# Side-chain swaps in a minibinder against Avd

The target was the diversity-generating retroelement protein Avd from Synechococcales.

Target sequence: MPILEATLELIRWFIPILHRLPRQHRFGLGDRLITNLYELMEQLALARFQREKLPILEPLAGRLHLIQLQTRLLHEFSLIDLRRYEHASRLIATIGRQHSGWLAQQRRPAAVPCPQP

Starting binder: MKKKREEMREFIRKFAKLIIEIIKDDPEEADRRIERFAERVEKNNPEVAEEARELIEEVKEEYRKRRR

The two are predicted to dock like this:
Amino acid sequence: MPILEATLELIRWFIPILHRLPRQHRFGLGDRLITNLYELMEQLALARFQREKLPILEPLAGRLHLIQLQTRLLHEFSLIDLRRYEHASRLIATIGRQHSGWLAQQRRPAAVPCPQP
Amino acid sequence: MKKKREEMREFIRKFAKLIIEIIKDDPEEADRRIERFAERVEKNNPEVAEEARELIEEVKEEYRKRRR
Repeated sequence: MPILEATLELIRWFIPILHRLPRQHRFGLGDRLITNLYELMEQLALARFQREKLPILEPLAGRLHLIQLQTRLLHEFSLIDLRRYEHASRLIATIGRQHSGWLAQQRRPAAVPCPQP
Repeated sequence: MKKKREEMREFIRKFAKLIIEIIKDDPEEADRRIERFAERVEKNNPEVAEEARELIEEVKEEYRKRRR
């Protein structure tokens, strides 16, 4: 599942960075961010096996927005430099495009019966 | 449904092991994430809830053995 692989890549990349944050940010913003990433990973994994995927996928748009905001806050607080911020943003954008595609696929209406001759 | 059940079992095992590998520096957090995942699987798939719980506990036991 490409979206799950991209999410795992972002998590693996973030973990050492968040682990090295100053304590006050590690157990605040850092913990909140990594928790959101774990939730994203778990919900994407669950959606694979659910018949009705939209109830799981639709709230994830908001979670992705929050992950981007928290990543931006890391940069605004000078906890990651511009290069790391841009890399994280690219990975988050990739996940977002894949999520939007999955939503569109799930929202596609059933084929309308063709007019008969 | 035998095929869906087998795929879910394999996925649960792989996913729990992946959580442990990713969060190896914080075993308490790994346990919390695995438990939350188990709860979600059970809630959303009651027909395999007991099996999912057994698989999750098996993976946790394997993880503890490797930490020696």

All structures and effects on binding described here were computed, not measured.

## F15Y/N44E

With F15Y/N44E, the modelled interaction got stronger than in the starting design. On binder helix 1, F15 had rested against target M41, E42 and A45. The tyrosine lay against target Y38, M41 and E42 and hydrogen-bonded to E42, whose carboxylate is a natural partner for a hydroxyl. On helix 2, N44 had only grazed target L46 and Q50, whereas E44 leaned on L46 and made a backbone hydrogen bond with Q50.

Binder E7 also gained a salt bridge to target R48. This candidate alone could not divide the credit between the swaps, and both were carried forward in the parent, the best design so far.

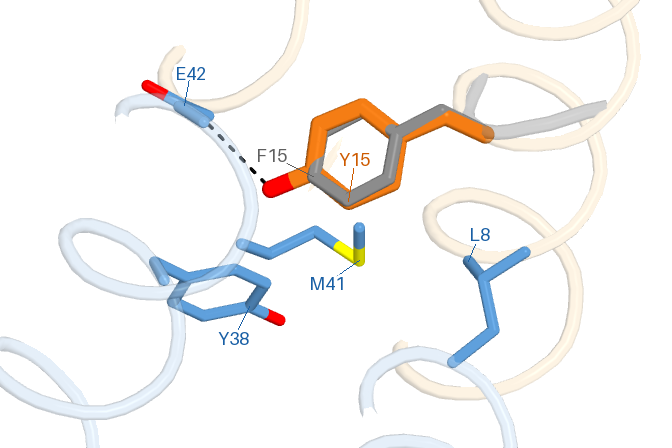
F15Y near target L8, Y38, M41 and E42, with the old binder laid onto the new pose, the old side chain gray, the new one orange and target residues blue. The close-ups each come from a single predicted structure, whose polar contacts are dashed; the text counts only contacts that most of the models share.

## F37L

F37L was predicted to be strongly deleterious. The ring of F37, on binder helix 2, had lain against target E42. Leucine is also hydrophobic but lacks that broad, flat face, which may have mattered here. The candidate could not be placed reliably on Avd, so there were no new contacts to inspect, and the parent was kept.

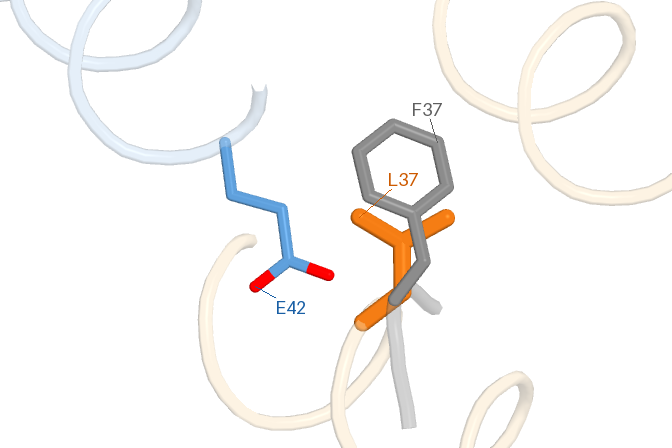
F37L beside target E42.

## A38V

The modelled interaction was essentially unchanged by A38V. Neither side chain at this helix 2 position made a lasting contact with Avd, and the binder seemed to tolerate the extra bulk. The swap was not retained.

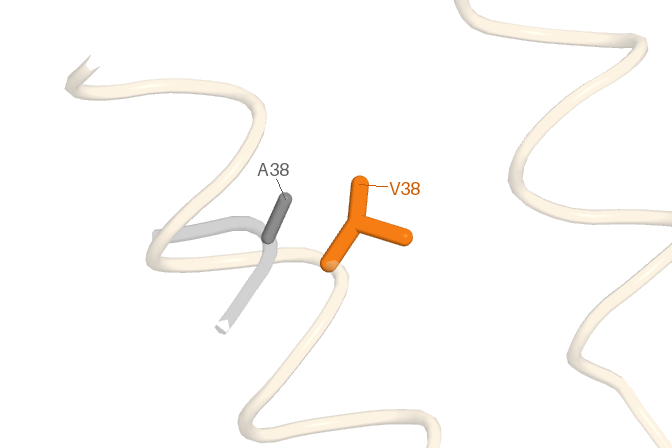
A38V, with no target residue near enough to draw.

## L18F/I19M

The modelled interface deteriorated with L18F/I19M, both on binder helix 1. L18 had touched target R12, and the larger phenylalanine reached L8, I11 and M41 as well. I19 had skimmed target Y38, while methionine settled against target M41.

Meanwhile, binder F11 lost target L8 and M41, and binder K14 lost L8. The new side chains may simply have taken surface that their neighbours already covered well. Neither was kept.

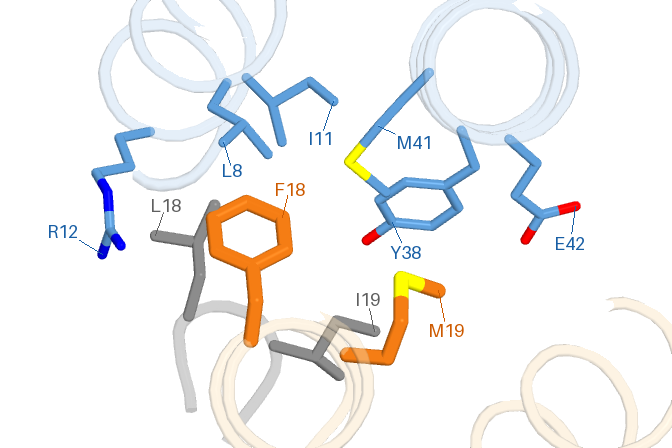
L18F/I19M among target L8, I11, R12, Y38, M41 and E42.

## E7Q/R33V

E7Q/R33V made the modelled interaction weaker. On binder helix 1, glutamine replaced the E7 salt bridge to target R48 with a hydrogen bond and also touched target F49, which binder F11 no longer reached. On helix 2, valine preserved the contact R33 had made with target Y38.

Giving up the charge pair is a plausible cost, although the two swaps were not tested separately. The parent stayed.

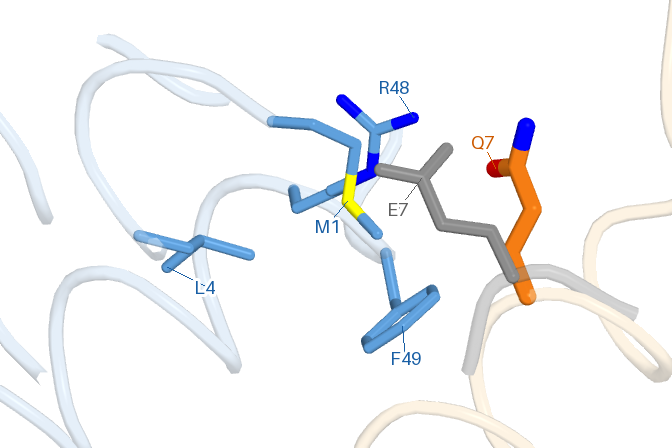
E7Q with target M1, L4, R48 and F49.

## R33E/E44L

For the helix 2 pair R33E/E44L, the modelled interface deteriorated sharply. The contacts explained little of this: binder E33 still met target Y38, and L44 kept both target L46 and the backbone hydrogen bond with Q50. Binder F11 did lose target F49.

One possibility is electrostatic. In the starting design, R33 had paired with target E39 and E42, so a glutamate there probably put negative charge near an acidic patch. The candidate was dropped.

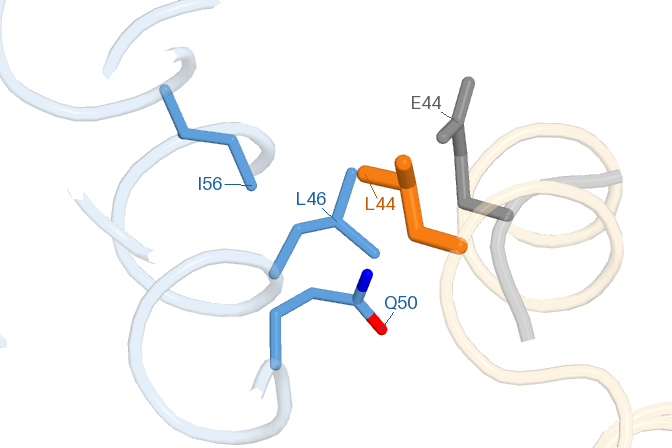
E44L alongside target L46, Q50 and I56.

## E28D

E28D was predicted to be neutral. It shortened a side chain on binder helix 2 while preserving its charge, and neither version engaged Avd consistently. The parent retained E28.

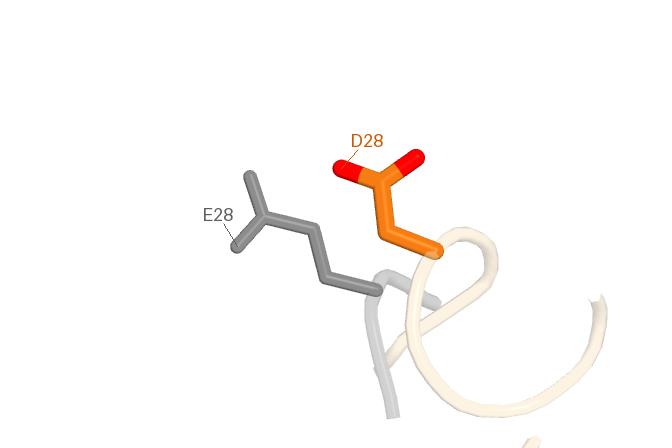
E28D, with no target residue within drawing range.

## F37W

With F37W, the modelled interaction became much weaker. Binder F37 had sat against target E42, but the tryptophan candidate had no dependable docked arrangement and was discarded. Since a smaller aliphatic residue and a larger aromatic one had both fared badly, the site seemed to need the particular size and shape of phenylalanine.

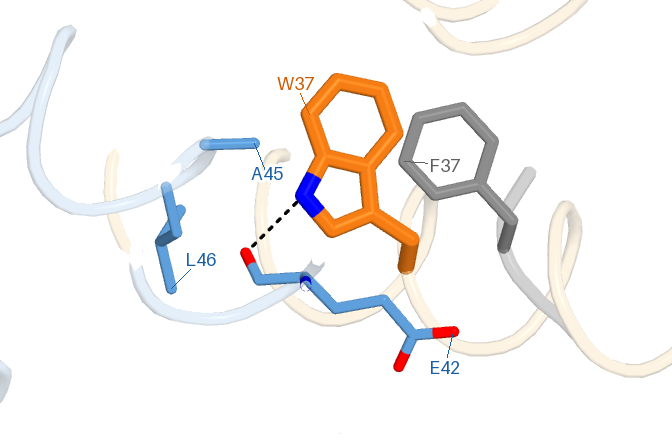
F37W near target E42, A45 and L46.

## E7A/R33S

The prediction for E7A/R33S was strongly deleterious. Alanine could not reproduce the salt bridge from binder E7 to target R48, and serine offered little of the long side chain that binder R33 had laid against target Y38. Either loss could have contributed, but no trustworthy complex was available to show what replaced them. The parent was unchanged.

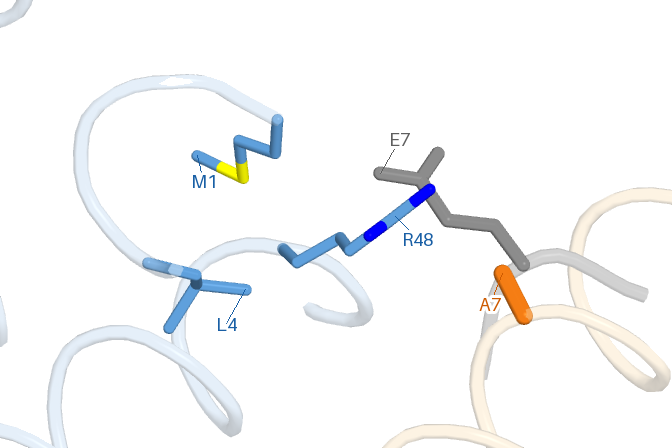
E7A with target M1, L4 and R48.

## F37L/E47R

F37L/E47R left the modelled interaction far weaker, and the binder's position on Avd was again uncertain. Binder E47, in a loop, had no regular partner on the target, whereas F37 had met target E42. F37L alone had already caused a large setback, so the simplest reading is that E47R did not rescue it. Both swaps were set aside.

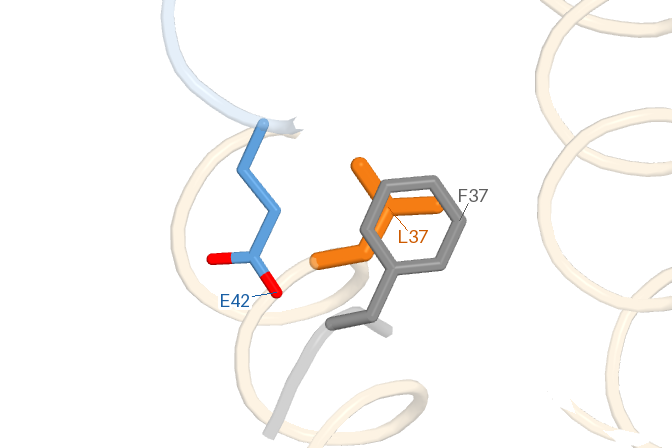
F37L next to target E42.

## I23N/A52L

The modelled interface improved with I23N/A52L. On binder helix 1, I23 had only brushed target H19 and Y38, while asparagine formed a hydrogen bond to Y38. An amide suits the polar tip of a tyrosine and can turn a marginal hydrophobic contact into a directional one.

Position 52, on binder helix 3, had no persistent target contact before or after. I23N therefore offered the visible explanation, but an effect of leucine on the binder's own fold could not be excluded. This candidate became the parent.

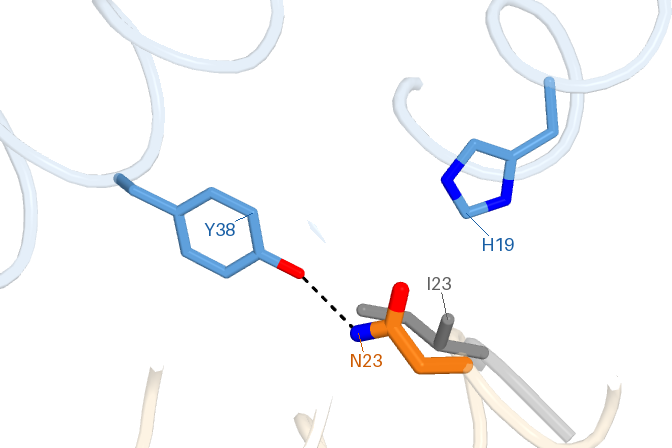
I23N beside target H19 and Y38.

## Y15F

Reverting binder position 15 with Y15F was predicted to be highly deleterious. The ring still met target M41 and E42, but the hydrogen bond to E42 and the contact with target L8 disappeared. The losses spread further: binder N23 no longer bonded to target Y38, binder F37 left target E42, and binder R40 lost its salt bridge to target E39.

This swap isolated the hydroxyl group, suggesting that it both supplied a hydrogen bond and helped seat the surrounding interface. Y15 stayed.

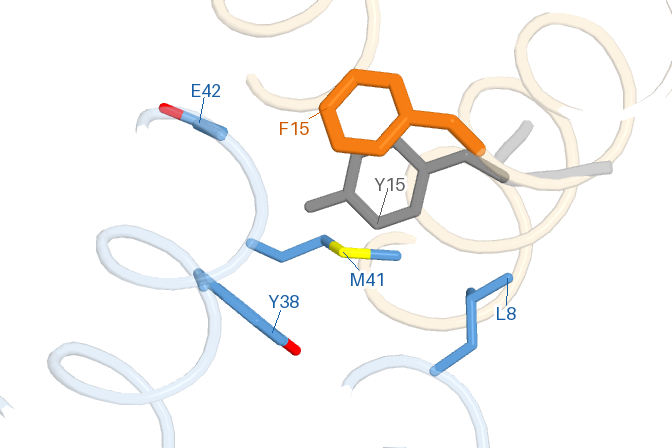
Y15F among target L8, Y38, M41 and E42.

## F11I/E44Q

A large deterioration of the modelled interface followed F11I/E44Q. On binder helix 1, F11 had spanned a hydrophobic patch formed by target L4, L8, M41, A45 and F49, whereas isoleucine reached only target L4 and E5. Binder E44 had rested against target Q50, and glutamine hydrogen-bonded to it instead.

The bond from binder N23 to target Y38 also vanished. Poorer coverage of the hydrophobic patch looked the likeliest cause, though F11I was not tried alone. The parent was retained.

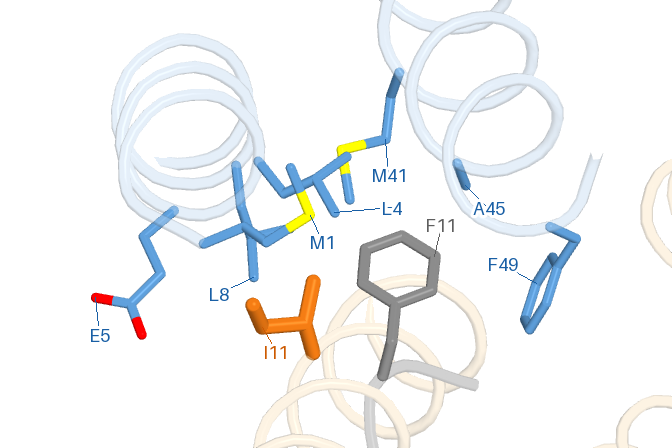
F11I with target M1, L4, E5, L8, M41, A45 and F49.

## M1S

M1S made the modelled interaction stronger. Neither methionine nor serine at the binder's N-terminus held a stable contact with Avd, so the contacts did not explain the gain. Serine can cap the start of a helix, but that remains a guess here. The swap joined the parent.

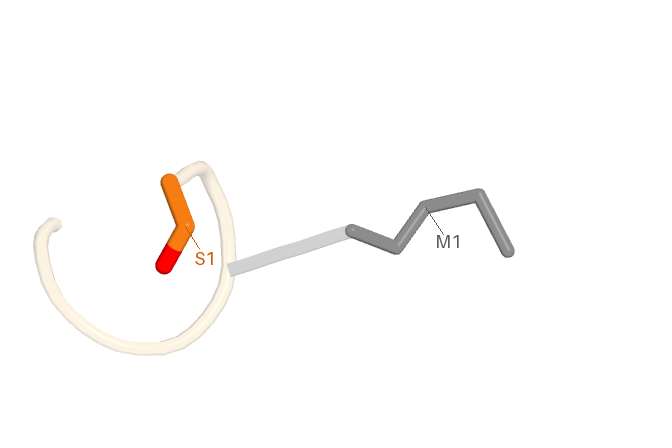
M1S, with the old binder laid onto the new pose and no target residue close enough to show.

## M8L/E47R

The modelled interaction got much weaker with M8L/E47R. On binder helix 1, M8 had touched target F49, and leucine touched both R48 and F49. Binder loop position 47 still had no consistent target partner.

Binder F11 lost its contact with target F49, so the branched leucine may have fitted this corner less easily than flexible methionine. The charge reversal at position 47 could also have acted at a distance. Neither swap was adopted.

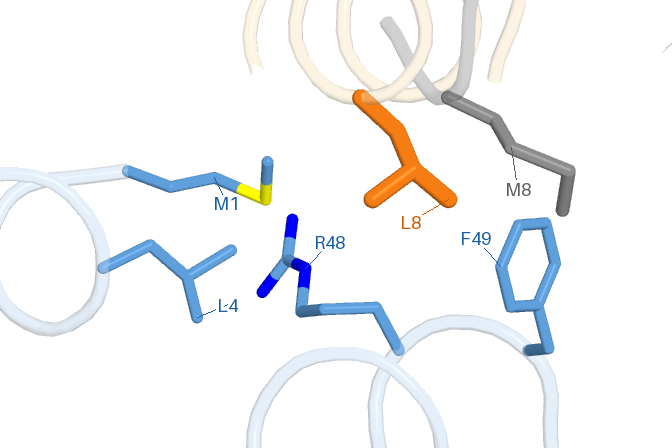
M8L near target M1, L4, R48 and F49.

## I22A/F37L

I22A/F37L was predicted to be severely deleterious. On binder helix 1, I22 had covered target I15, P16 and Y38, but alanine reached only I15, and neighbouring binder N23 lost its hydrogen bond to Y38. Binder L37 still touched target E42.

Trimming I22 plausibly removed useful hydrophobic contact, but its cost could not be separated from that of F37L. The parent stood.

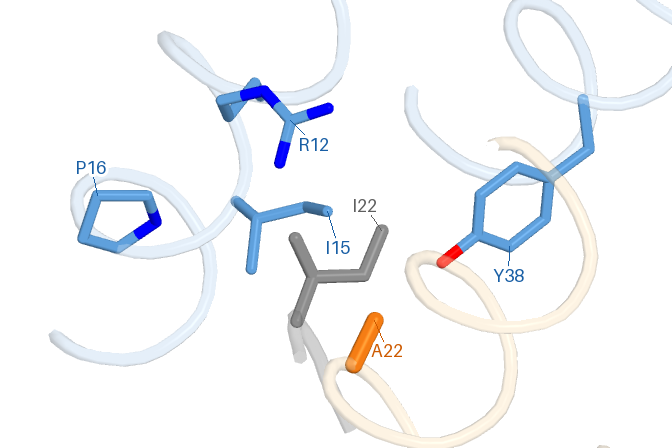
I22A alongside target R12, I15, P16 and Y38.

## M8L/F37L

With M8L/F37L, the modelled interface deteriorated greatly. The partners were the same before and after, with binder position 8 against target F49 and position 37 against target E42, so the contacts gave no explanation. The result did agree with the earlier F37L candidates, suggesting that touching the same residue need not mean fitting equally well. This candidate was also dropped.

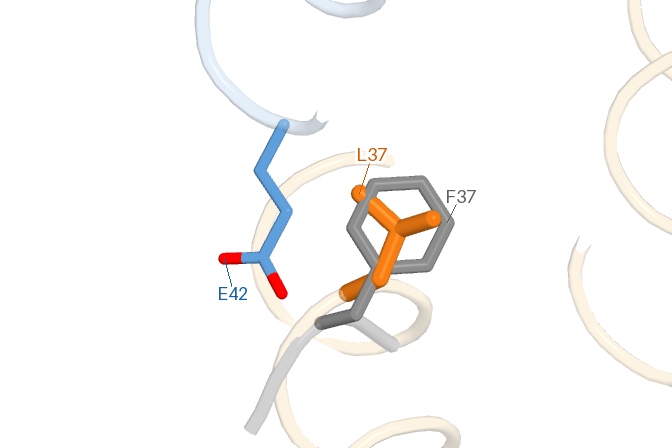
F37L shown with target E42.

## M8L/E44D

M8L/E44D weakened the modelled interaction. Binder L8 kept the contact with target F49, and the shorter D44 stayed against target Q50 while adding a hydrogen bond to it. Binder F11, however, lost target F49.

Every candidate containing M8L had fallen behind its parent, which hinted at a preference for methionine, although a second swap was always present. The parent kept M8 and E44.

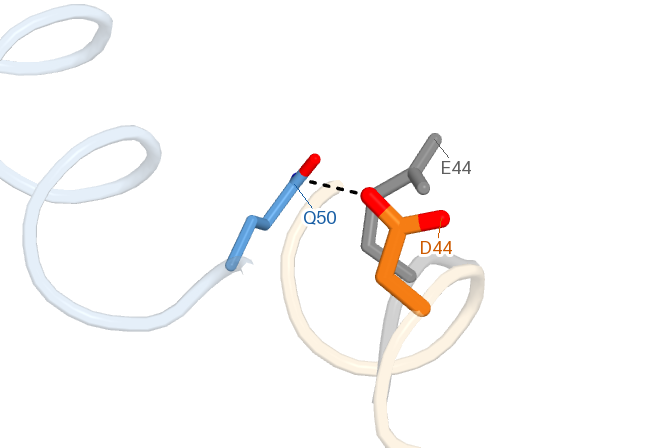
E44D beside target Q50.

## K14T/E21H

The helix 1 pair K14T/E21H was predicted to be strongly deleterious. Binder K14 had formed a salt bridge with target E5 and lain against target L8, and threonine preserved only the L8 contact. Binder E21 had paired with target R12, whereas histidine found no lasting partner.

Binder K4 and F11 also lost target F49, and binder N23 lost its bond to target Y38. Removing both charge pairs may have loosened the whole helix against Avd. The swaps were not kept.

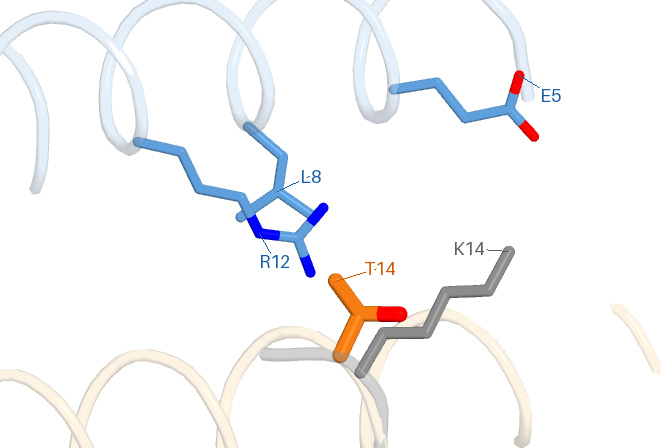
K14T with target E5, L8 and R12.

## The final design

The best design was the M1S candidate, carrying M1S/F15Y/I23N/N44E/A52L relative to the start. Its modelled interaction was much stronger than that of the starting binder, and its interface was predicted with confidence.

Final binder: SKKKREEMREFIRKYAKLIIEINKDDPEEADRRIERFAERVEKENPEVAEELRELIEEVKEEYRKRRR

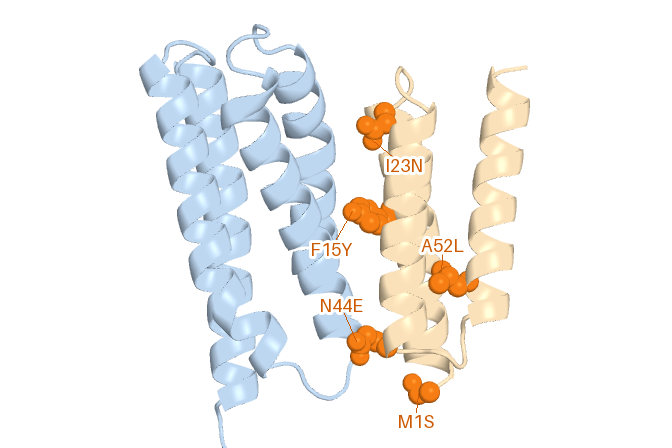
The whole final complex, with the target pale blue, the binder pale orange and side chains that differ from the start as orange spheres.

## What the predictions favored against Avd

The predictions favored a hydrophobic stripe along binder helix 1. F11 covered target L4, L8, M41, A45 and F49, with M8 also against F49. Further along, binder L18 met target L8, I11 and R12, and binder I22 met target I15, P16 and Y38. Candidates that shrank F11 or I22, or enlarged L18, did worse, though each carried a second swap.

The clearest preferences surrounded target E42, where single swaps supported tyrosine at binder position 15 for its hydroxyl and phenylalanine at position 37, apparently for its shape. Nearby, asparagine at binder position 23 offered a hydrogen bond to target Y38, although its benefit was seen only together with A52L.

Complementary charges lined this core: binder E7 with target R48, binder K14 with target E5, binder E21 with target R12, and binder R40 with target E39 and E42. The favored design also kept R33 against target Y38 and E44 against target Q50, and it began with serine for reasons the contacts did not reveal.

On these predictions, the changes to avoid are removing the Y15 hydroxyl, replacing F37 with leucine or tryptophan and, less certainly, neutralizing the paired charges or putting an acid at binder position 33. Added contacts also deserve caution when they come at the expense of binder F11, which lost part of its hydrophobic patch in many of the candidates predicted to be weaker.